Student: The target is a bacterial DUF1697 domain-containing protein.

Target sequence: MTLFISLLRGINVGGRNKLPMASLRDLLSGMGYADVQTYIQSGNCLFRSAEDDPDVISQNIARAIEESFGFRPHILTLTQARLDAVIAANPYGEAAEADPKTVHVYFMSAAPTAPDITALDTIKTSKERFELNGTAFYLYAPDGIGRSKLAARAEAKLGVPATARNYRTVLMLRDLSQQSSQSPT

Starting minibinder: MEKLELTEDMMQLLLDAVKDDEIPDIPTSSPEYEVFRELGDAAGKGETPEALKARAQRIKEAAEQ

The predicted pose of the binder on its target:
């Protein structure tokens, strides 16, 4: 069984789509996934699956949530190799190691075909940076994400659904995935 | 523009997002996103979690006037 990381969107939204992390872990375990873990309440899941297709995994989990909880979240499932590649390609890796709250990664299921890069350049401050690399978009906000107009507009200007996580979360998912991949001895 | 609906559940979502340094999973054009931006700015200036919750409550009450 292979390790996967699933990122959920559309859960626990303003009193709607309630999904406690314990309930999510129980649902995933009941589906037959092994070594189920969640990290923080934003819907970051790690598990082992006999199914090797991340898109099939996403569809199966979304359907199971819909059947059990009455709503269907957006789910992006990553292989460990894809997570590692996204981390290796981060142009802001040193900034992220120093202060991970200043870097966010937007994970996408498909590369944007017509991203409005000019609009993003107009919106960003002189200190902010961004880079689009295939299905990952990196955002550097040294003055904080909460006040960033770039962060507020990024998904709309990319033109594809994107799941944003701060770099502390990205690194924790890497660390948890590496622990899970190691053979116990 | 949409009316601000800052329920207890929405307040908790926004406060958790500030605590976790995450972008909340709500429309960025919503008035609730503007509350997130205000709370994020206040947290960056050193407000405690208790002060942030009180700030969110004041915003809620002002919107209900």
């Amino acid at each position: 069984m292979t390790l996967f990381i699933s990122l959920l969107r559309g859960i626990n939204v303003g009193g709607r789509n309630k999904l406690p992390m314990a309930s999510l872990r129980d649902l995933l375990s009941g589906m037959g996934y092994a070594d189920v873990q969640t990290y923080i309440q934003s819907g970051n899941c790690l598990f082992r699956s006999a199914e090797d297709d991340p898109d099939v995994i996403s569809q199966n989990i979304a359907r199971a949530i819909e059947e059990s909880f009455g709503f269907r979240p957006h789910i992006l499932t990553l292989t460990q190799a894809r997570l590692d590649a996204v981390i290796a390609a981060n142009p802001y890796g040193e900034a992220a190691e120093a202060d991970p709250k200043t870097v966010h990664v937007y994970f996408m299921s498909a590369a944007p075909t017509a991203p409005d890069i000019t609009a993003l350049d107009t919106i960003k401050t002189s200190k902010e940076r961004f880079e689009l690399n295939g299905t990952a978009f990196y955002l550097y906000a040294p003055d904080g994400i909460g006040r960033s107009k770039l962060a507020a507009r990024a998904e709309a200007k990319l033109g594809v659904p994107a799941t944003a996580r701060n770099y502390r979360t990205v690194l924790m998912l890497r660390d948890l995935s590496q622990q899970s991949s190691q053979s116990p001895t | 523009m949409e009316k601000l609906e800052l329920t207890e559940d929405m307040m908790q979502l926004l406060l958790d997002a500030v605590k976790d340094d995450e972008i909340p999973d709500i429309p960025t054009s919503s008035p609730e996103y503007e509350v997130f931006r205000e709370l994020g700015d206040a947290a960056g200036k050193g407000e405690t979690p208790e002060a942030l919750k009180a700030r969110a409550q004041r915003i809620k009450e002002a919107a209900e006037q």

All structures here are models, and all binding effects are computed from them rather than measured.

What do the binder substitutions D25E and I26T do in the first trial?

Tutor: Predicted affinity decreases sharply. In the binder's loop, D25 forms a salt bridge with target R9 and hydrogen-bonds to the backbone of target G10, while I26 grazes target V13. The variant has no reliable pose. Glutamate keeps the charge, so length may matter, though I26T could also be responsible.

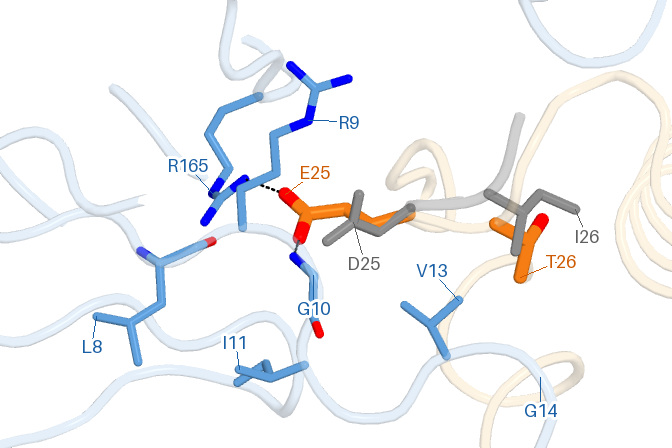
D25E and I26T near target R9, G10 and V13, with old side chains gray, new ones orange and target residues blue. Here and below, any dashes link polar atoms that lie close in one sampled model; the text goes by what most predictions agree on, which may be fewer bonds.

Student: What about T28L with R58K?

Tutor: The pair ranks far worse. Loop residue T28 rests on target A152 and hydrogen-bonds to its backbone, while R58 in helix 3 has no lasting contact. Leucine lacks threonine's hydroxyl, a possible cause, but the new pose is uncertain.

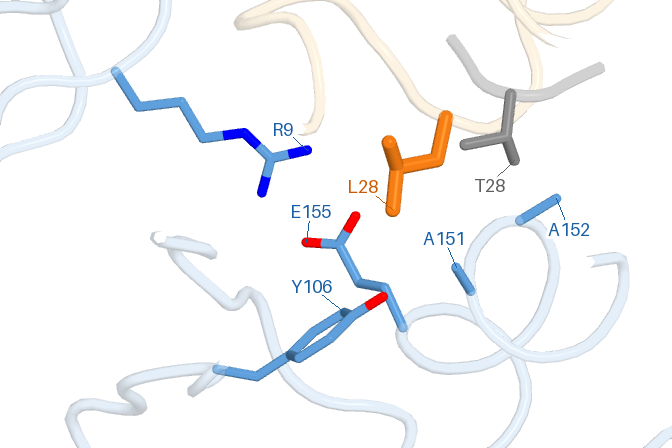
T28L near target A151 and A152.

Student: And D21G, I23E and R37M?

Tutor: Computed binding goes down steeply, leaving no dependable pose. Binder D21 contacts target K101, H104 and N166, and binder R37 meets target G146. Binder I23 nestles against target H104, Y106 and I145, a largely nonpolar patch that probably suits a charge poorly.

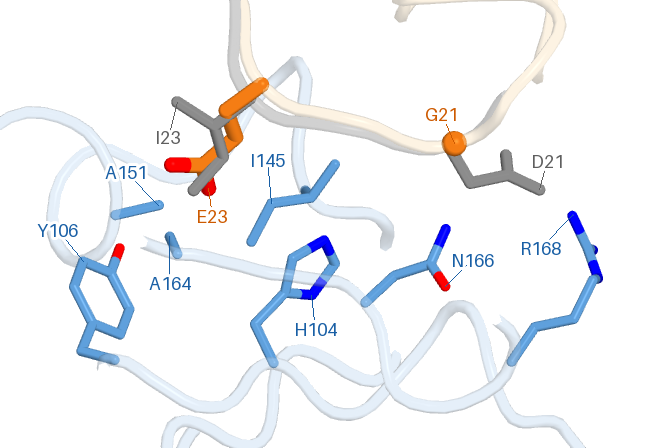
I23E and D21G, overlaid on the earlier pose, near target H104, Y106 and I145.

Student: How do L13S, D20Y and D25W fare?

Tutor: The calculation strongly disfavors them. In helix 1, L13 leans on target V13 and D20 makes a backbone hydrogen bond to target N166. Serine offers less nonpolar surface, and tryptophan cannot replace D25's salt bridge, but no trustworthy pose shows the consequences.

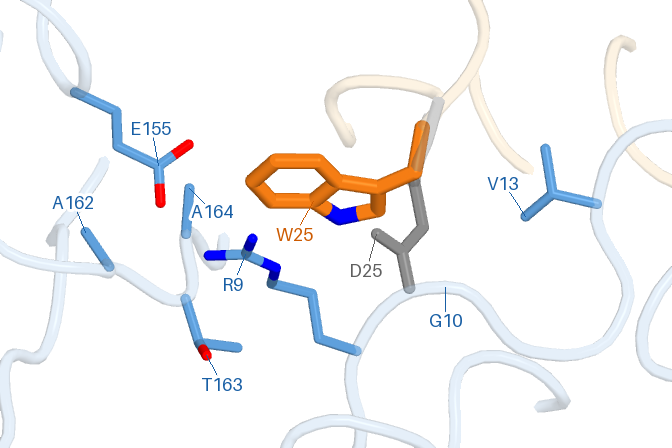
D25W near target R9 and G10.

Student: What happens with M10T and R37E?

Tutor: The design ranks worse, and its placement is unclear. Binder M10 and R37 lie against target G14 and G146, respectively. Shorter side chains might reach these glycines less easily.

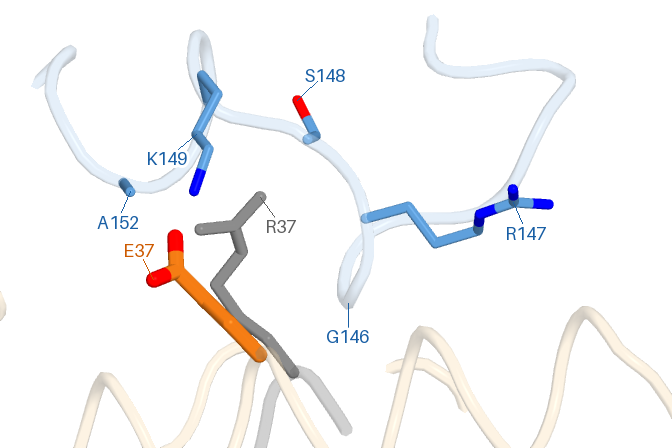
R37E near target G146, R147 and K149.

Student: And I23M with A56L?

Tutor: Predicted affinity increases, making this the baseline. M23 keeps target I145 but trades target H104 and Y106 for A151 and A164, and binder D20 gains a salt bridge to target R168. Flexible methionine may fit this patch better. L56 in helix 3 has no steady contact, though it could contribute through the fold.

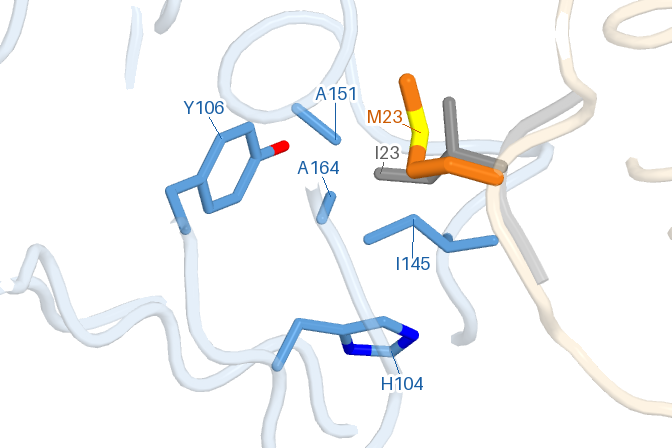
I23M among target H104, Y106, I145, A151 and A164.

Student: What do K19W and D41Y do to that baseline?

Tutor: They make it much less likely to bind, by the model, and no clear pose emerges. Binder K19 only brushes target K101, but D41 in helix 2 forms a salt bridge with target R147. Losing that charge pair is a plausible cause.

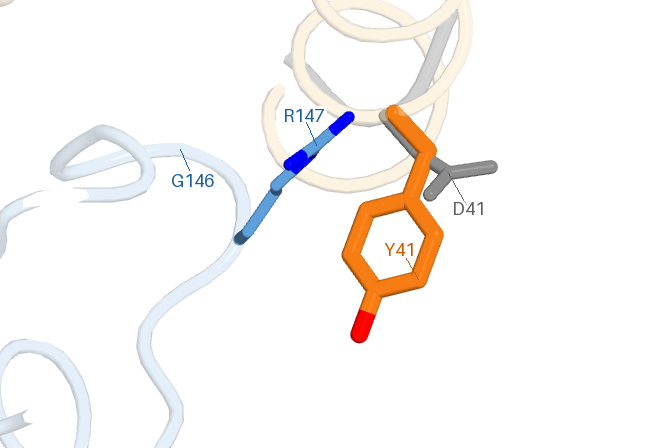
D41Y near target G146 and R147.

Student: How about D9E, D20L and F36Y?

Tutor: Computed binding goes down. In helix 1, E9 still lies against target G14 and G15 but loses the salt bridge to target K18. L20 makes backbone hydrogen bonds, while the salt bridge to target R168 passes to binder D21. Y36 keeps target G146 but loses I145. Any of these losses could matter.

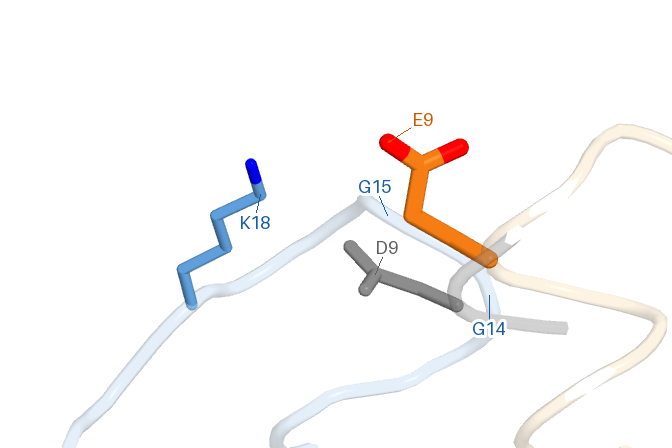
D9E near target G14, G15 and K18.

Student: And Y33R with G44W?

Tutor: That ranks far worse, without a credible pose. In helix 2, Y33 rests on target A152, and G44 scarcely reaches target R147. Arginine may pack less well than the ring, or tryptophan may fit poorly.

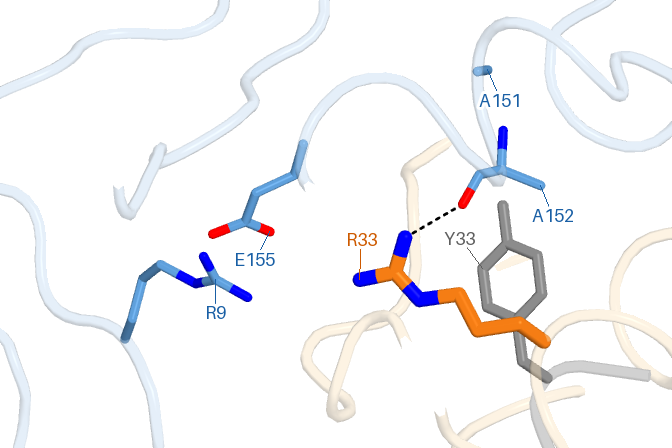
Y33R near target R9, A152 and E155.

Student: What comes of E5D, D20N and D25L?

Tutor: Predicted affinity decreases greatly. Binder E5 and D20 form salt bridges with target R16 and R168, and binder D25 contacts target R9 and G10. Shortening one acid and removing two may weaken the attraction to these arginines, although the variant cannot be placed reliably.

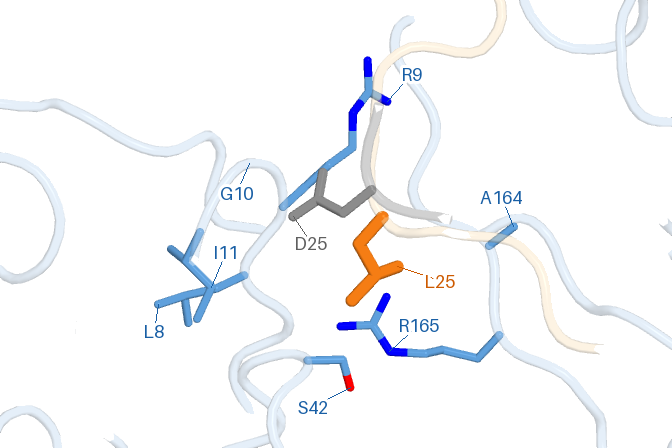
D25L near target R9 and G10.

Student: What about G40A and G44Y?

Tutor: The calculation strongly favors them, and both join the baseline. The two glycines in helix 2 hardly touch the target. Now A40 sits against target G146, while Y44 lies against target D143 and R147 and hydrogen-bonds to D143. They probably fill unused space and may steady the helix, but their shares cannot be separated.

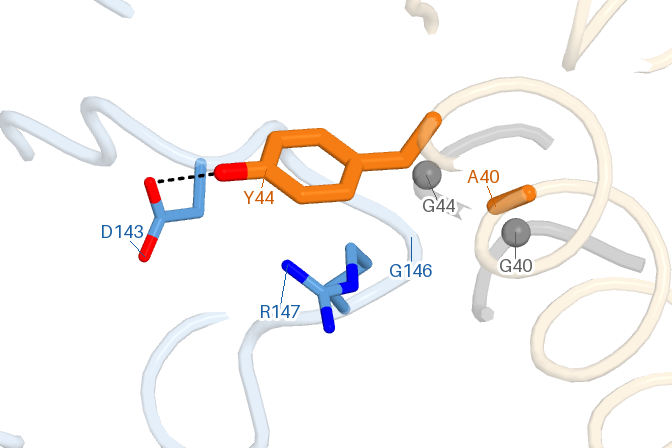
G44Y and G40A near target D143, G146 and R147.

Student: And E22D, I26V and F36Y?

Tutor: Computed binding goes far down, and the pose shifts. Loop residue E22 contacts target R165, N166 and T169, whereas D22 finds no steady partner. V26 settles against target V13, but Y36 gives up target G146 and only grazes I145. Binder T7 and D9 also lose target G14, so the disruption spreads beyond the substitutions.

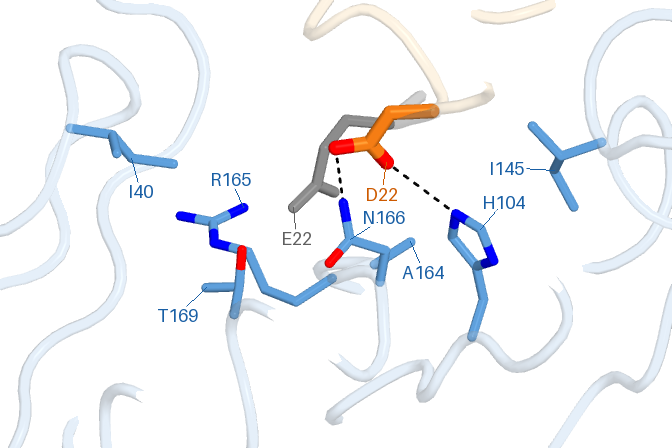
E22D near target R165, N166 and T169.

Student: How do F36Y, R37K and A40K fare?

Tutor: By the model, the variant is far less likely to bind, and its pose is unresolved. F36 and A40 both sit against target G146, while R37 skims that same target loop. Lysine at position 40 may be too long, or repelled by target R147.

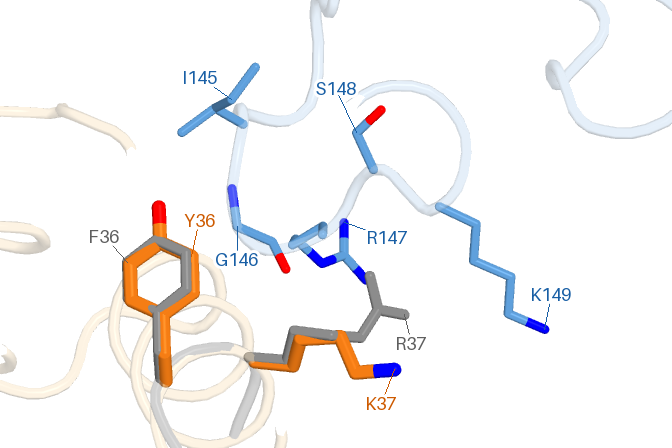
R37K and F36Y, overlaid on the earlier pose, near target G146, R147 and K149.

Student: What about D21G, E22D and E34Q?

Tutor: This ranks better and becomes the baseline. G21 keeps only the backbone hydrogen bond to target H104, D22 hydrogen-bonds to target N166, and position 34 has no stable contact before or after. These sparser contacts do not explain the gain. D21G and E22D each appear in a disfavored trial too, so a combination's result need not apply to each member.

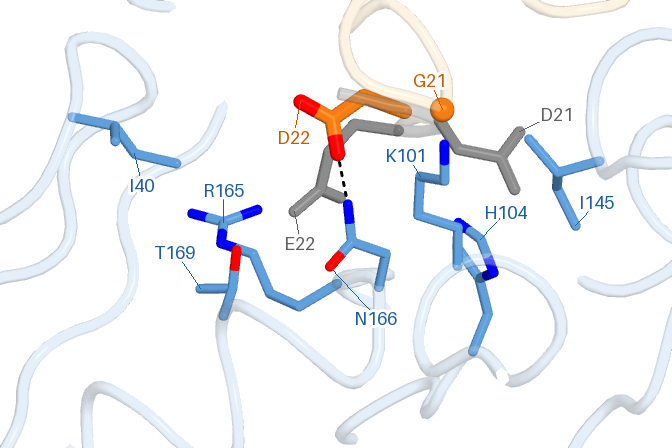
D21G and E22D near target K101, H104 and N166.

Student: And L13D, D20P and R37K?

Tutor: Predicted affinity decreases sharply. D13 swaps nonpolar packing against target V13 for a hydrogen bond to the backbone of target G14. P20 loses the backbone hydrogen bond to target R168, and K37 loses arginine's bond to the backbone of target R147. Proline may also distort helix 1.

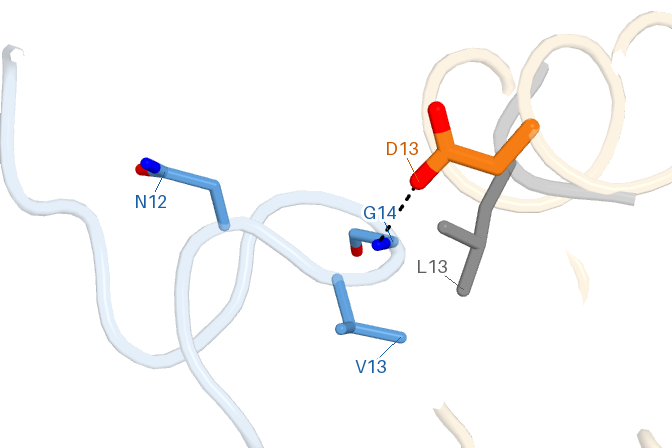
L13D near target N12, V13 and G14.

Student: What do L13A and Y44E do?

Tutor: They are disfavored by the calculation. The smaller A13 loses target V13, although binder I26 picks it up. E44 still touches target R147 but loses target D143, whose negative charge may repel it.

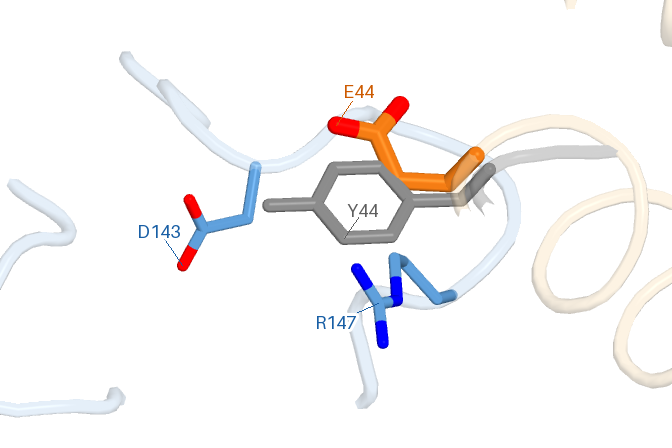
Y44E near target D143 and R147.

Student: And M23P with Y44E?

Tutor: That pair ranks far worse. P23 keeps target I145 but exchanges target A151 for H104, and E44 merely brushes the target loop around D143. Binder F36 and A40 both lose target G146, suggesting that helix 2 sits less snugly.

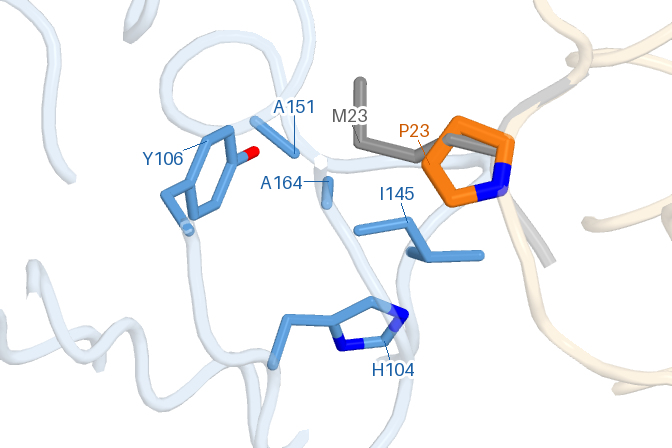
M23P near target H104, I145 and A151.

Student: How about D9L and D22W?

Tutor: Computed binding goes down heavily, with no convincing pose. Leucine cannot reproduce D9's salt bridge to target K18, and tryptophan may be too bulky where D22 hydrogen-bonds to target N166.

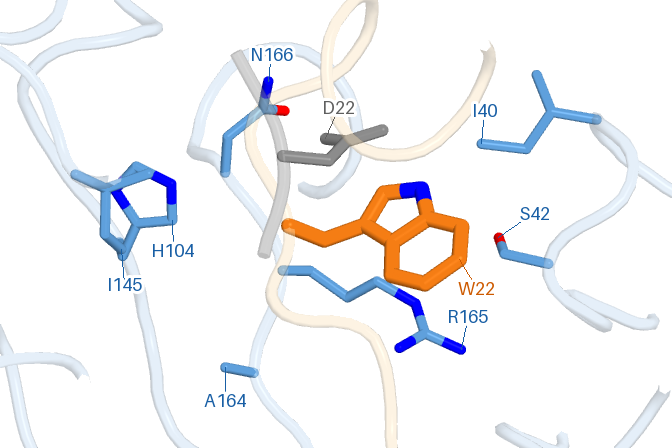
D22W near target R165 and N166.

Student: Which design is best overall?

Tutor: The one carrying D21G, E22D, I23M, E34Q, G40A, G44Y and A56L. It ranks far better than the start, and its interface is predicted with confidence.

Final sequence: MEKLELTEDMMQLLLDAVKDGDMPDIPTSSPEYQVFRELADAAYKGETPEALKARLQRIKEAAEQ

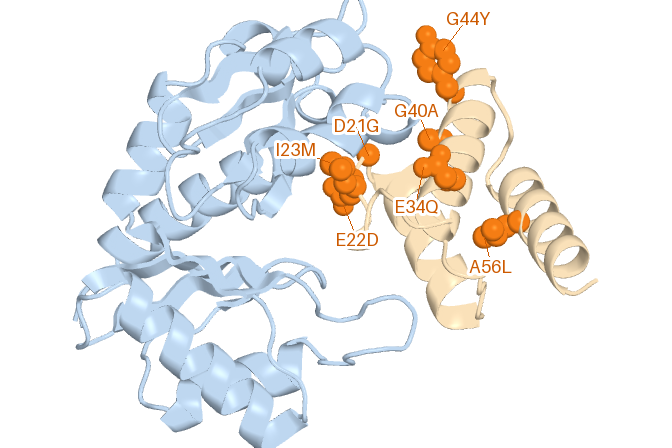
The final complex, with the target pale blue, the binder pale orange and side chains that differ from the start as orange spheres.

Student: What does this target want from a binder?

Tutor: The predictions favor aspartates at binder positions 9, 25 and 41, facing target K18, R9 and R147. They also favor nonpolar packing, with L13 on target V13, M10 on target G14 and flexible M23 against target I145 and A151. In the binder's loop, small G21, D22 and T28 supply hydrogen bonds to target H104, N166 and A152.

Along helix 2, the preferred design sets Y33 against target A152, F36 and A40 against target G146, R37 on the backbone of target R147, and Y44 across target D143 and R147. Together, A40 and Y44 bring the largest predicted gain.

The calculation disfavors variants that remove those three aspartates, lengthen D9 or D25, shrink L13 or make it polar, put glutamate or proline at 23, or carry F36Y or Y44E. Every trial combines substitutions, so these preferences for single positions remain inferences.